# Mutating a nanobody against an MmcQ/YjbR family protein

How does a binder cover greasy side chains while satisfying the charges beside them? That is the problem posed by this site on the MmcQ/YjbR family DNA-binding protein of Stomatobaculum longum, where leucine-rich helices are bordered by acids and lysines. All structures and binding outcomes here are computer predictions, not measurements.

Target sequence: MTRQELFVLAQQKYGTAPEYPWQDDNAVLRRKDNEKWYAVVLKVAASKLGLTETGEIELLNVKCDPVLLASLRTQAGYFPAYHMNKEKWLSVCLGAPALDAAIADLLALSYELTGPKKRG

Starting nanobody sequence: QVQLQESGGGLVEAGGSLRLSCLGSGLTNGNYGEGWFRQAPGKEREFVASIVESRGLINYADSVKGRFTISRDNAKNTVYLQMSSLKPEDTAVYYCAGSPRRGEIVWGQGTQVTVSS

Here is the predicted structure of the unmutated complex.
């Protein structure tokens, strides 16, 4: 999934467009109702992730529940969150078609986790 | 306080099958991650399988893919791990795990699975 495809999905599902708070290509998706960030798209040097490749890769940071964090953060295409709280956020590679279905589901979960508390 | 209770462990021959059950995963009714981890002697606890039932999000460790199946029965509030084609290296204590909406993983007490050759 490319960043452009991700932004189309977010617009269709949640009615949100990317924001660029750092005046670069790094983007934030924010809930309309409470303004919380539910996704961050970052360009990261591959070397910062412990990879031997040169150049940059794009990461999607999503909020994730602790069982999923523990299950995914060591699997191919996933990383402990880059520049965010690693106990609550997970990084996933963009641009890998094999992850498209997982990315859509993880985005939906992050949107739910950043939502208002249910009245109990 | 929510408590998870595993069952279904035991001794089985290589190539055999077992089904593990985890009762009391009513933390979120399948809206957040639930799953199974295992710990063999002298090793760290490792991921086996996870499910977010309401989203159909299912993941397996590479070592069990194609042999293990995770599922959830919402009416019984129970998560299952169907284990098939068991190998001696699957021998471990298996822990059920559940995600609350907020906070840390809730762990079960563990159930021993022993696979003999």
């Amino acid at each position: 999934m490319t960043r452009q495809e991700l932004f189309v999905l977010a617009q269709q599902k949640y009615g949100t467009a990317p924001e660029y708070p750092w005046q670069d290509d790094n983007a934030v998706l924010r809930r309309k109702d409470n303004e919380k960030w539910y996704a961050v798209v970052l360009k990261v040097a591959a070397s910062k992730l412990g990879l031997t490749e040169t150049g940059e890769i794009e990461l999607l940071n999503v909020k994730c529940d602790p069982v999923l964090l523990a299950s995914l953060r060591t699997q191919a295409g996933y990383f402990p969150a880059y520049h965010m709280n690693k106990e609550k956020w997970l990084s996933v590679c963009l641009g890998a078609p094999a992850l498209d279905a997982a990315i859509a589901d993880l985005l939906a979960l992050s949107y739910e986790l950043t939502g208002p508390k249910k009245r109990g | 306080q929510v408590q998870l209770q595993e069952s279904g462990g035991g001794l089985v021959e290589a190539g055999g099958s077992l089904r593990l059950s985890c009762l009391g995963s009513g933390l979120t009714n399948g809206n957040y991650g639930e799953g199974w981890f295992r710990q063999a002697p002298g090793k760290e606890r490792e991921f086996v399988a996870s499910i977010v039932e309401s989203r159909g999000l299912i993941n397996y460790a590479d070592s069990v893919k194609g042999r293990f199946t995770i599922s959830r029965d919402n009416a019984k509030n129970t998560v299952y791990l169907q284990m098939s084609s068991l190998k001696p290296e699957d021998t471990a204590v298996y822990y059920c795990a559940g995600s609350p909406r907020r906070g840390e993983i809730v762990w079960g007490q563990g159930t021993q699975v022993t696979v003999s050759s």

Residues are numbered sequentially along each chain, not by an antibody scheme. Mutations are always in the binder, and the parent is the best design so far.

1. Does p.Ser50Gln bring any predicted binding benefit? None; it is a severe liability. The binder's Ser50, in CDR2, hydrogen-bonds to target Ser71, whereas the glutamine variant cannot be placed reliably on the target. The longer side chain probably does not fit this close approach.

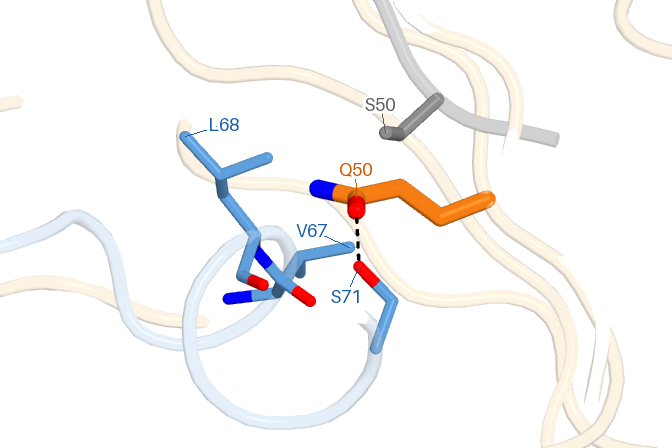
The site of p.Ser50Gln near target Val67, Leu68 and Ser71, with the old side chain gray, the new one orange and target residues blue. These views use one predicted model apiece and draw its polar contacts as dashes; the text follows the consensus of the predictions, so the two can differ.

2. Is the p.Gly103Asp variant predicted to bind worse than the parent? No, better, and it becomes the parent. Either residue at this CDR3 position only grazes target Pro66, so direct contact does not explain the gain. Elsewhere, binder Arg55 gains a salt bridge to target Glu112 and binder Ala97 meets target Val67, although binder Ser99 loses its hydrogen bonds. The aspartate may act by repositioning the loop.

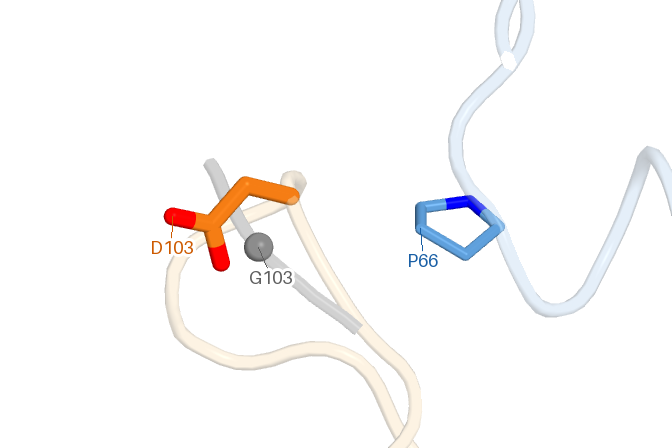
The site of p.Gly103Asp beside target Pro66.

3. After p.Glu34Met + p.Arg102Val, is modelled binding more or less avid? Far less, it seems. In the parent, Glu34 in CDR1 skims target Val67, and Arg102 in CDR3 rests on target Leu113. With both charges removed, no dependable complex emerges, and neither mutation can be blamed separately.

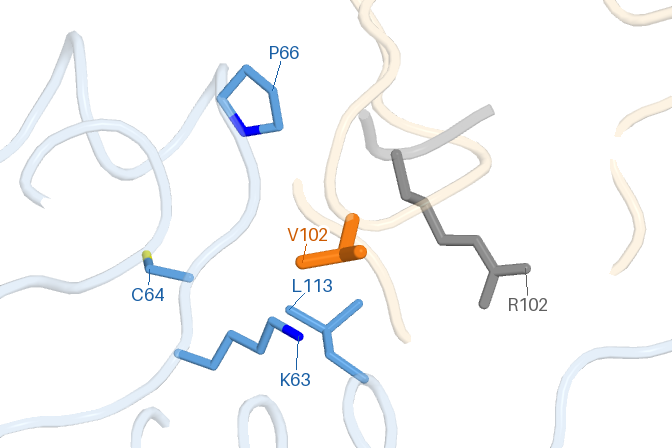
The site of p.Arg102Val with target Lys63, Cys64, Pro66 and Leu113.

4. True or false: p.Tyr32Leu changes predicted binding very little. True, and the parent stays. The CDR1 tyrosine lies against target Asp65, Leu109 and Leu113; leucine keeps only Asp65. New hydrogen bonds from binder Ser99 to target Asp65 and from the binder's Tyr60 backbone to target Gln75 may offset this and the loss of the Arg55 salt bridge.

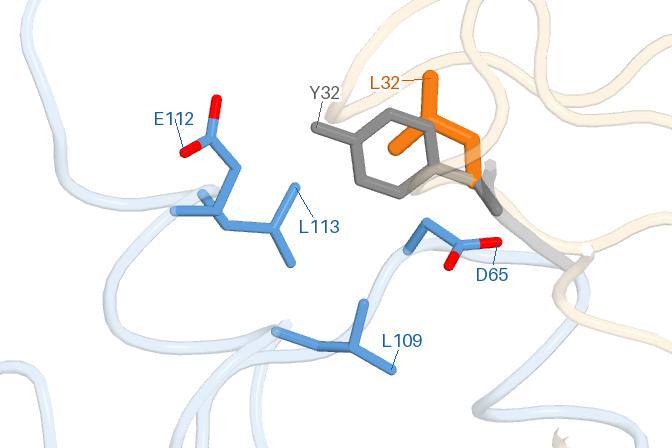
The site of p.Tyr32Leu with target Asp65, Leu109, Glu112 and Leu113.

5. Is any binding benefit expected from p.Ala97Lys + p.Arg102Ser? None; the pair is a major liability. These CDR3 residues contact target Val67 and Leu113, respectively, in the parent, but the variant has no trustworthy docked position. Lysine may crowd the valine, or serine may be too short to cover the leucine.

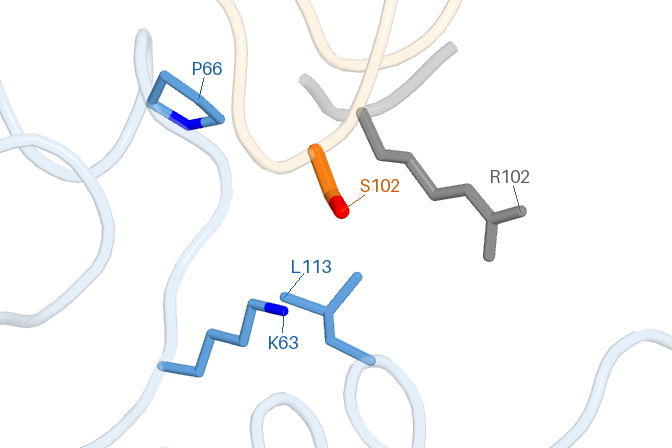
The site of p.Arg102Ser with target Lys63, Pro66 and Leu113.

6. Does the model make p.Leu57Gly + p.Asp103Trp a worse binder than the parent? Yes, much worse. Glycine removes a CDR2 side chain that touches target Leu68 and Ala102, while tryptophan puts a bulky ring in place of the acid near target Pro66. Either could explain why the model settles on no clear complex.

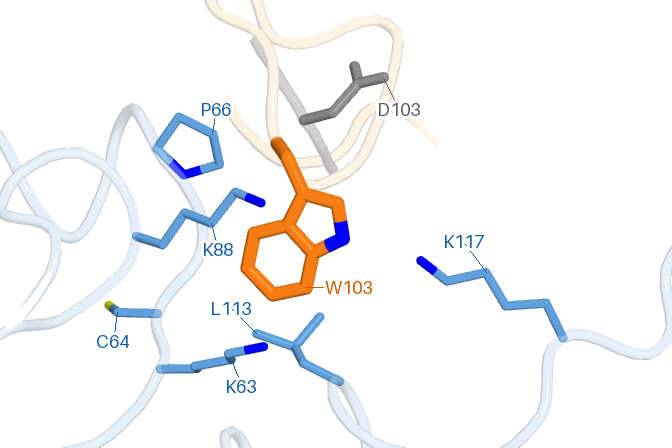
The site of p.Asp103Trp with target Lys63, Pro66, Leu113 and neighboring residues.

7. Does p.Glu34Lys raise or lower predicted avidity? It lowers it sharply. Lysine, like glutamate, hardly reaches target Val67. Binder Ala97 loses its contact with that valine, yet binder Ser99 regains its hydrogen bonds, so the contacts explain little. The glutamate may instead support the binder's own loop structure.

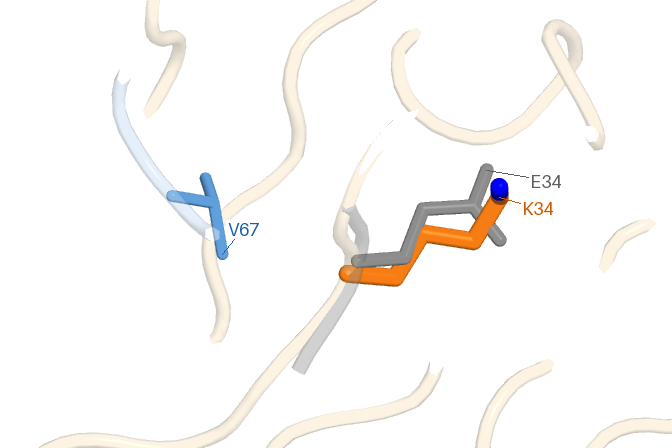
The site of p.Glu34Lys beside target Val67.

8. True or false: p.Asn59Tyr + p.Asp103Ile leaves computed binding much as it was. False; it deteriorates. In CDR2, tyrosine adds target Leu68 to the asparagine's contact with Leu72, while residue 103 still only brushes target Pro66. Binder Arg102 gains a salt bridge to target Glu112, but binder Tyr32 loses Asp65, Leu109 and Leu113. Those losses may outweigh the gains, whichever mutation causes them.

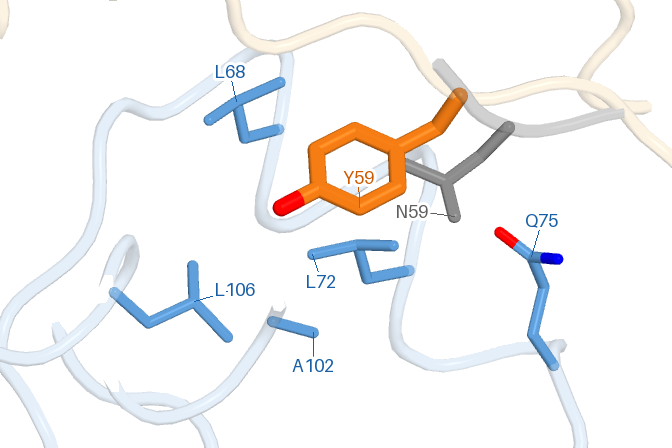
The site of p.Asn59Tyr with target Leu68, Leu72, Gln75 and neighboring residues.

9. Does predicted binding benefit from p.Asn31Pro + p.Leu57Ile? No, it suffers badly. In CDR1, Asn31 scarcely meets target Leu109, whereas proline leans on Glu112. Isoleucine at 57 trades target Leu68 and Ala102 for Asp105. Nonpolar side chains now face acids, a plausible cost that new hydrogen bonds from binder Arg102 to the target backbone apparently cannot repay.

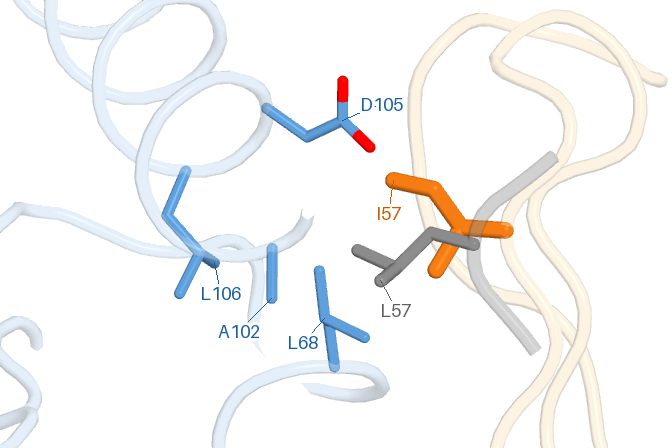
The site of p.Leu57Ile with target Leu68, Ala102, Asp105 and Leu106.

10. Is p.Gly33Ala + p.Arg102Lys expected to bind worse than the parent? No, better, and both mutations carry forward. Alanine in CDR1 keeps glycine's backbone hydrogen bond to target Asp65 and adds contact with Val67 and Leu68. Lysine keeps arginine's contact with target Leu113, though near the like charges of Lys36 and Lys63. Binder Ser99 and Tyr60 gain hydrogen bonds to target Asp65 and Gln75, while the Arg55 bridge to Glu112 disappears. The added methyl plausibly fills a small hydrophobic gap, but neither mutation is tested alone.

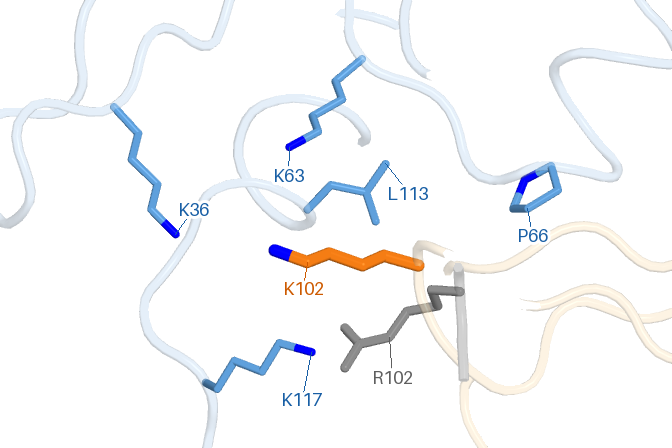
The site of p.Arg102Lys with target Lys36, Lys63, Pro66, Leu113 and Lys117.

11. After p.Glu34Thr, is the binder predicted to hold the target more or less avidly? Much less avidly. Threonine also makes only glancing contact with target Val67, and the small shifts elsewhere do not explain the drop. Since a neutral replacement fares poorly, as the positive one does, the glutamate itself seems to matter.

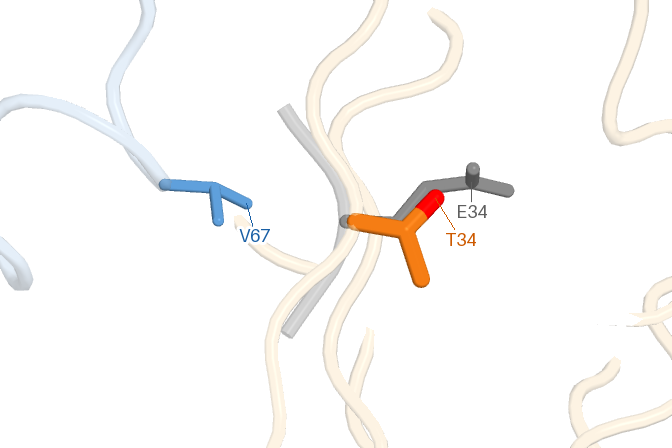
The site of p.Glu34Thr beside target Val67.

12. True or false: p.Arg55His makes little difference to modelled binding. False; it weakens. In this parent, the CDR2 arginine lies against target Leu109 and forms a salt bridge with target Asp105. Histidine keeps Leu109 and hydrogen-bonds to Glu112, but loses the bridge. Being shorter and mostly uncharged, it probably suits this acidic helix less well.

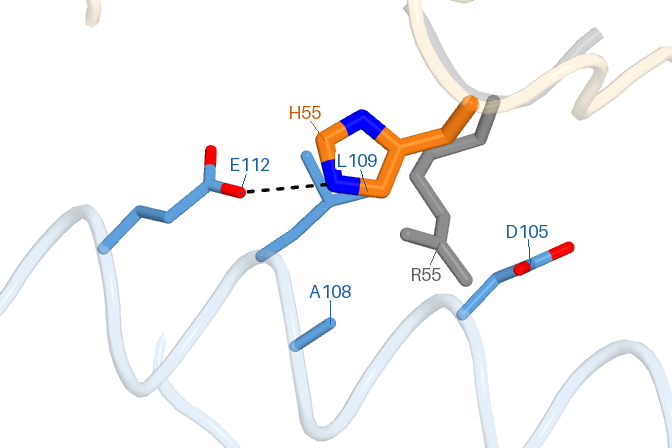
The site of p.Arg55His with target Asp105, Ala108, Leu109 and Glu112.

13. Is there any computed binding benefit from p.Ala33Asn + p.Lys102Ile? None; the penalty is large, and the variant finds no convincing placement. Asparagine may be too big and polar for alanine's niche against target Val67 and Leu68. Isoleucine removes the charge near the target's lysines, but may fit Leu113 poorly. The two effects cannot be separated.

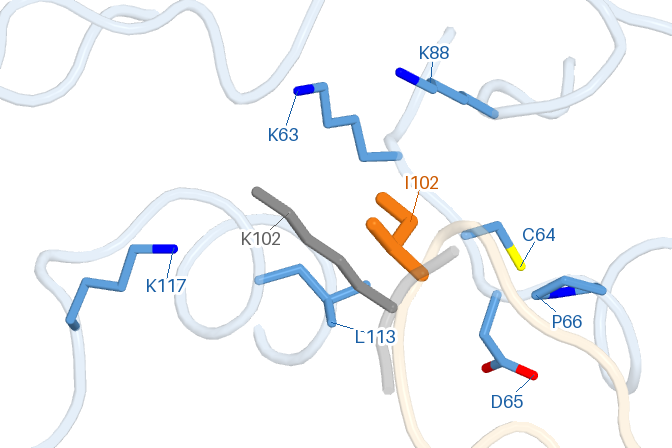
The site of p.Lys102Ile with target Lys63, Pro66, Leu113 and neighboring residues.

14. Is the p.Ser50Gln + p.Ser54Leu variant a worse predicted binder than the parent? Yes, by far, and its position on the target is uncertain. The parent's Ser50 hydrogen-bonds to target Ser71, while Ser54, also in CDR2, just skirts target Leu109. Glutamine alone is already damaging in variant 1, so little can be learned about the leucine.

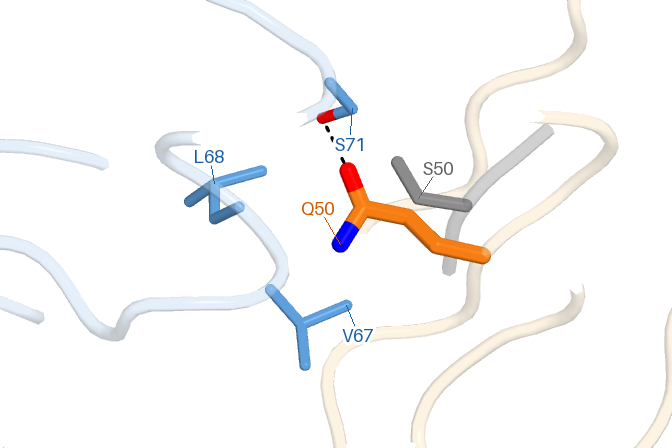
The site of p.Ser50Gln with target Val67, Leu68 and Ser71.

15. With p.Tyr32Val + p.Ile105Val, does expected avidity rise or fall? It falls steeply. Valine at 32 gives up tyrosine's contacts with target Asp65 and Leu113 and makes no lasting replacements. Valine at 105, in CDR3, keeps target Val67 and adds Pro66. Position 32 looks the likelier cause, since leucine there at least reaches Asp65, but this is not isolated.

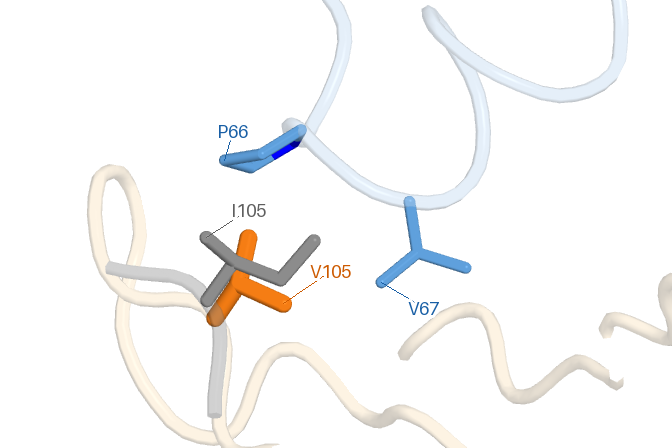
The site of p.Ile105Val with target Pro66 and Val67.

16. True or false: p.Val52Leu + p.Ser99Met hardly alters predicted binding. False; it deteriorates greatly, leaving no credible binding arrangement. The parent's Val52, in CDR2, nestles against target Leu68 and Leu109, and Ser99, in CDR3, hydrogen-bonds to target Asp65 and the Val67 backbone. Both replacements add bulk, and methionine lacks serine's hydroxyl, so crowding or lost hydrogen bonds could be responsible.

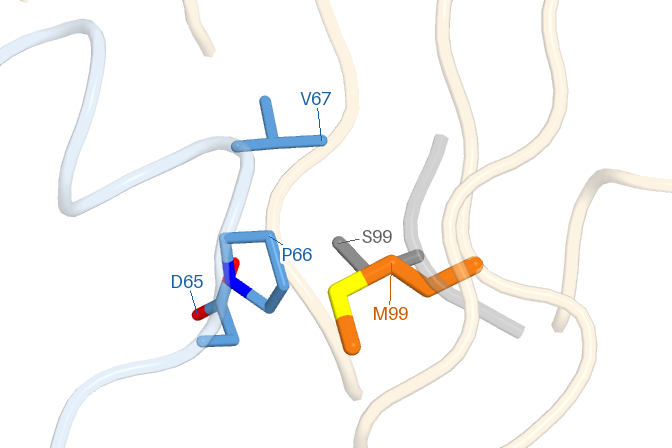
The site of p.Ser99Met with target Asp65, Pro66 and Val67.

The best design overall is variant 10, carrying p.Gly33Ala + p.Arg102Lys + p.Gly103Asp. It is predicted to bind better than the starting nanobody, with moderate confidence in the modelled interface.

Final nanobody sequence: QVQLQESGGGLVEAGGSLRLSCLGSGLTNGNYAEGWFRQAPGKEREFVASIVESRGLINYADSVKGRFTISRDNAKNTVYLQMSSLKPEDTAVYYCAGSPRKDEIVWGQGTQVTVSS

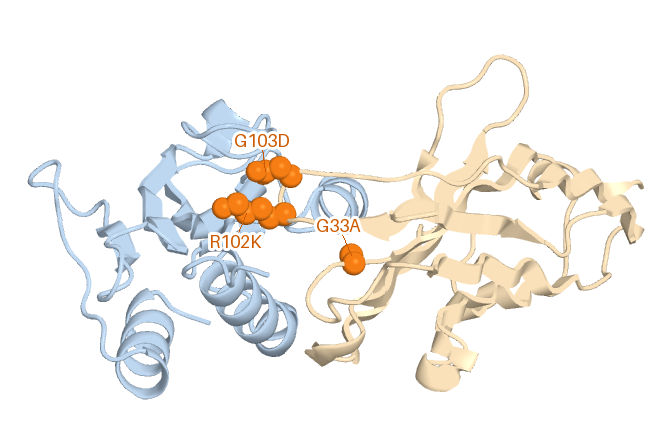
The whole final complex, with the target pale blue, the binder pale orange and side chains that differ from the start as orange spheres.

What does this target want from a binder? Around target Asp65 to Ser71, the predictions favor small, close-fitting binder residues: Ala33 against Val67 and Leu68, Ser99 hydrogen-bonding to Asp65, and Ser50 to Ser71. The binder's Val52, Ile105 and framework Phe37 and Phe47 add hydrophobic contact. Along the helix from target Asp105 to Leu113, the predictions favor Arg55 for its reach and charge, a sizable side chain such as tyrosine or leucine at 32, and a long basic one at 102, although that position only changes alongside others. They also favor Glu34 and Asp103, despite how little either touches the target.

The clearest things to avoid are glutamine at 50, replacing Glu34 and histidine at 55. On evidence from paired mutations only, the predictions also discourage extra bulk at 52, 97 or 99, anything larger than alanine at 33, and glycine or isoleucine in place of Leu57.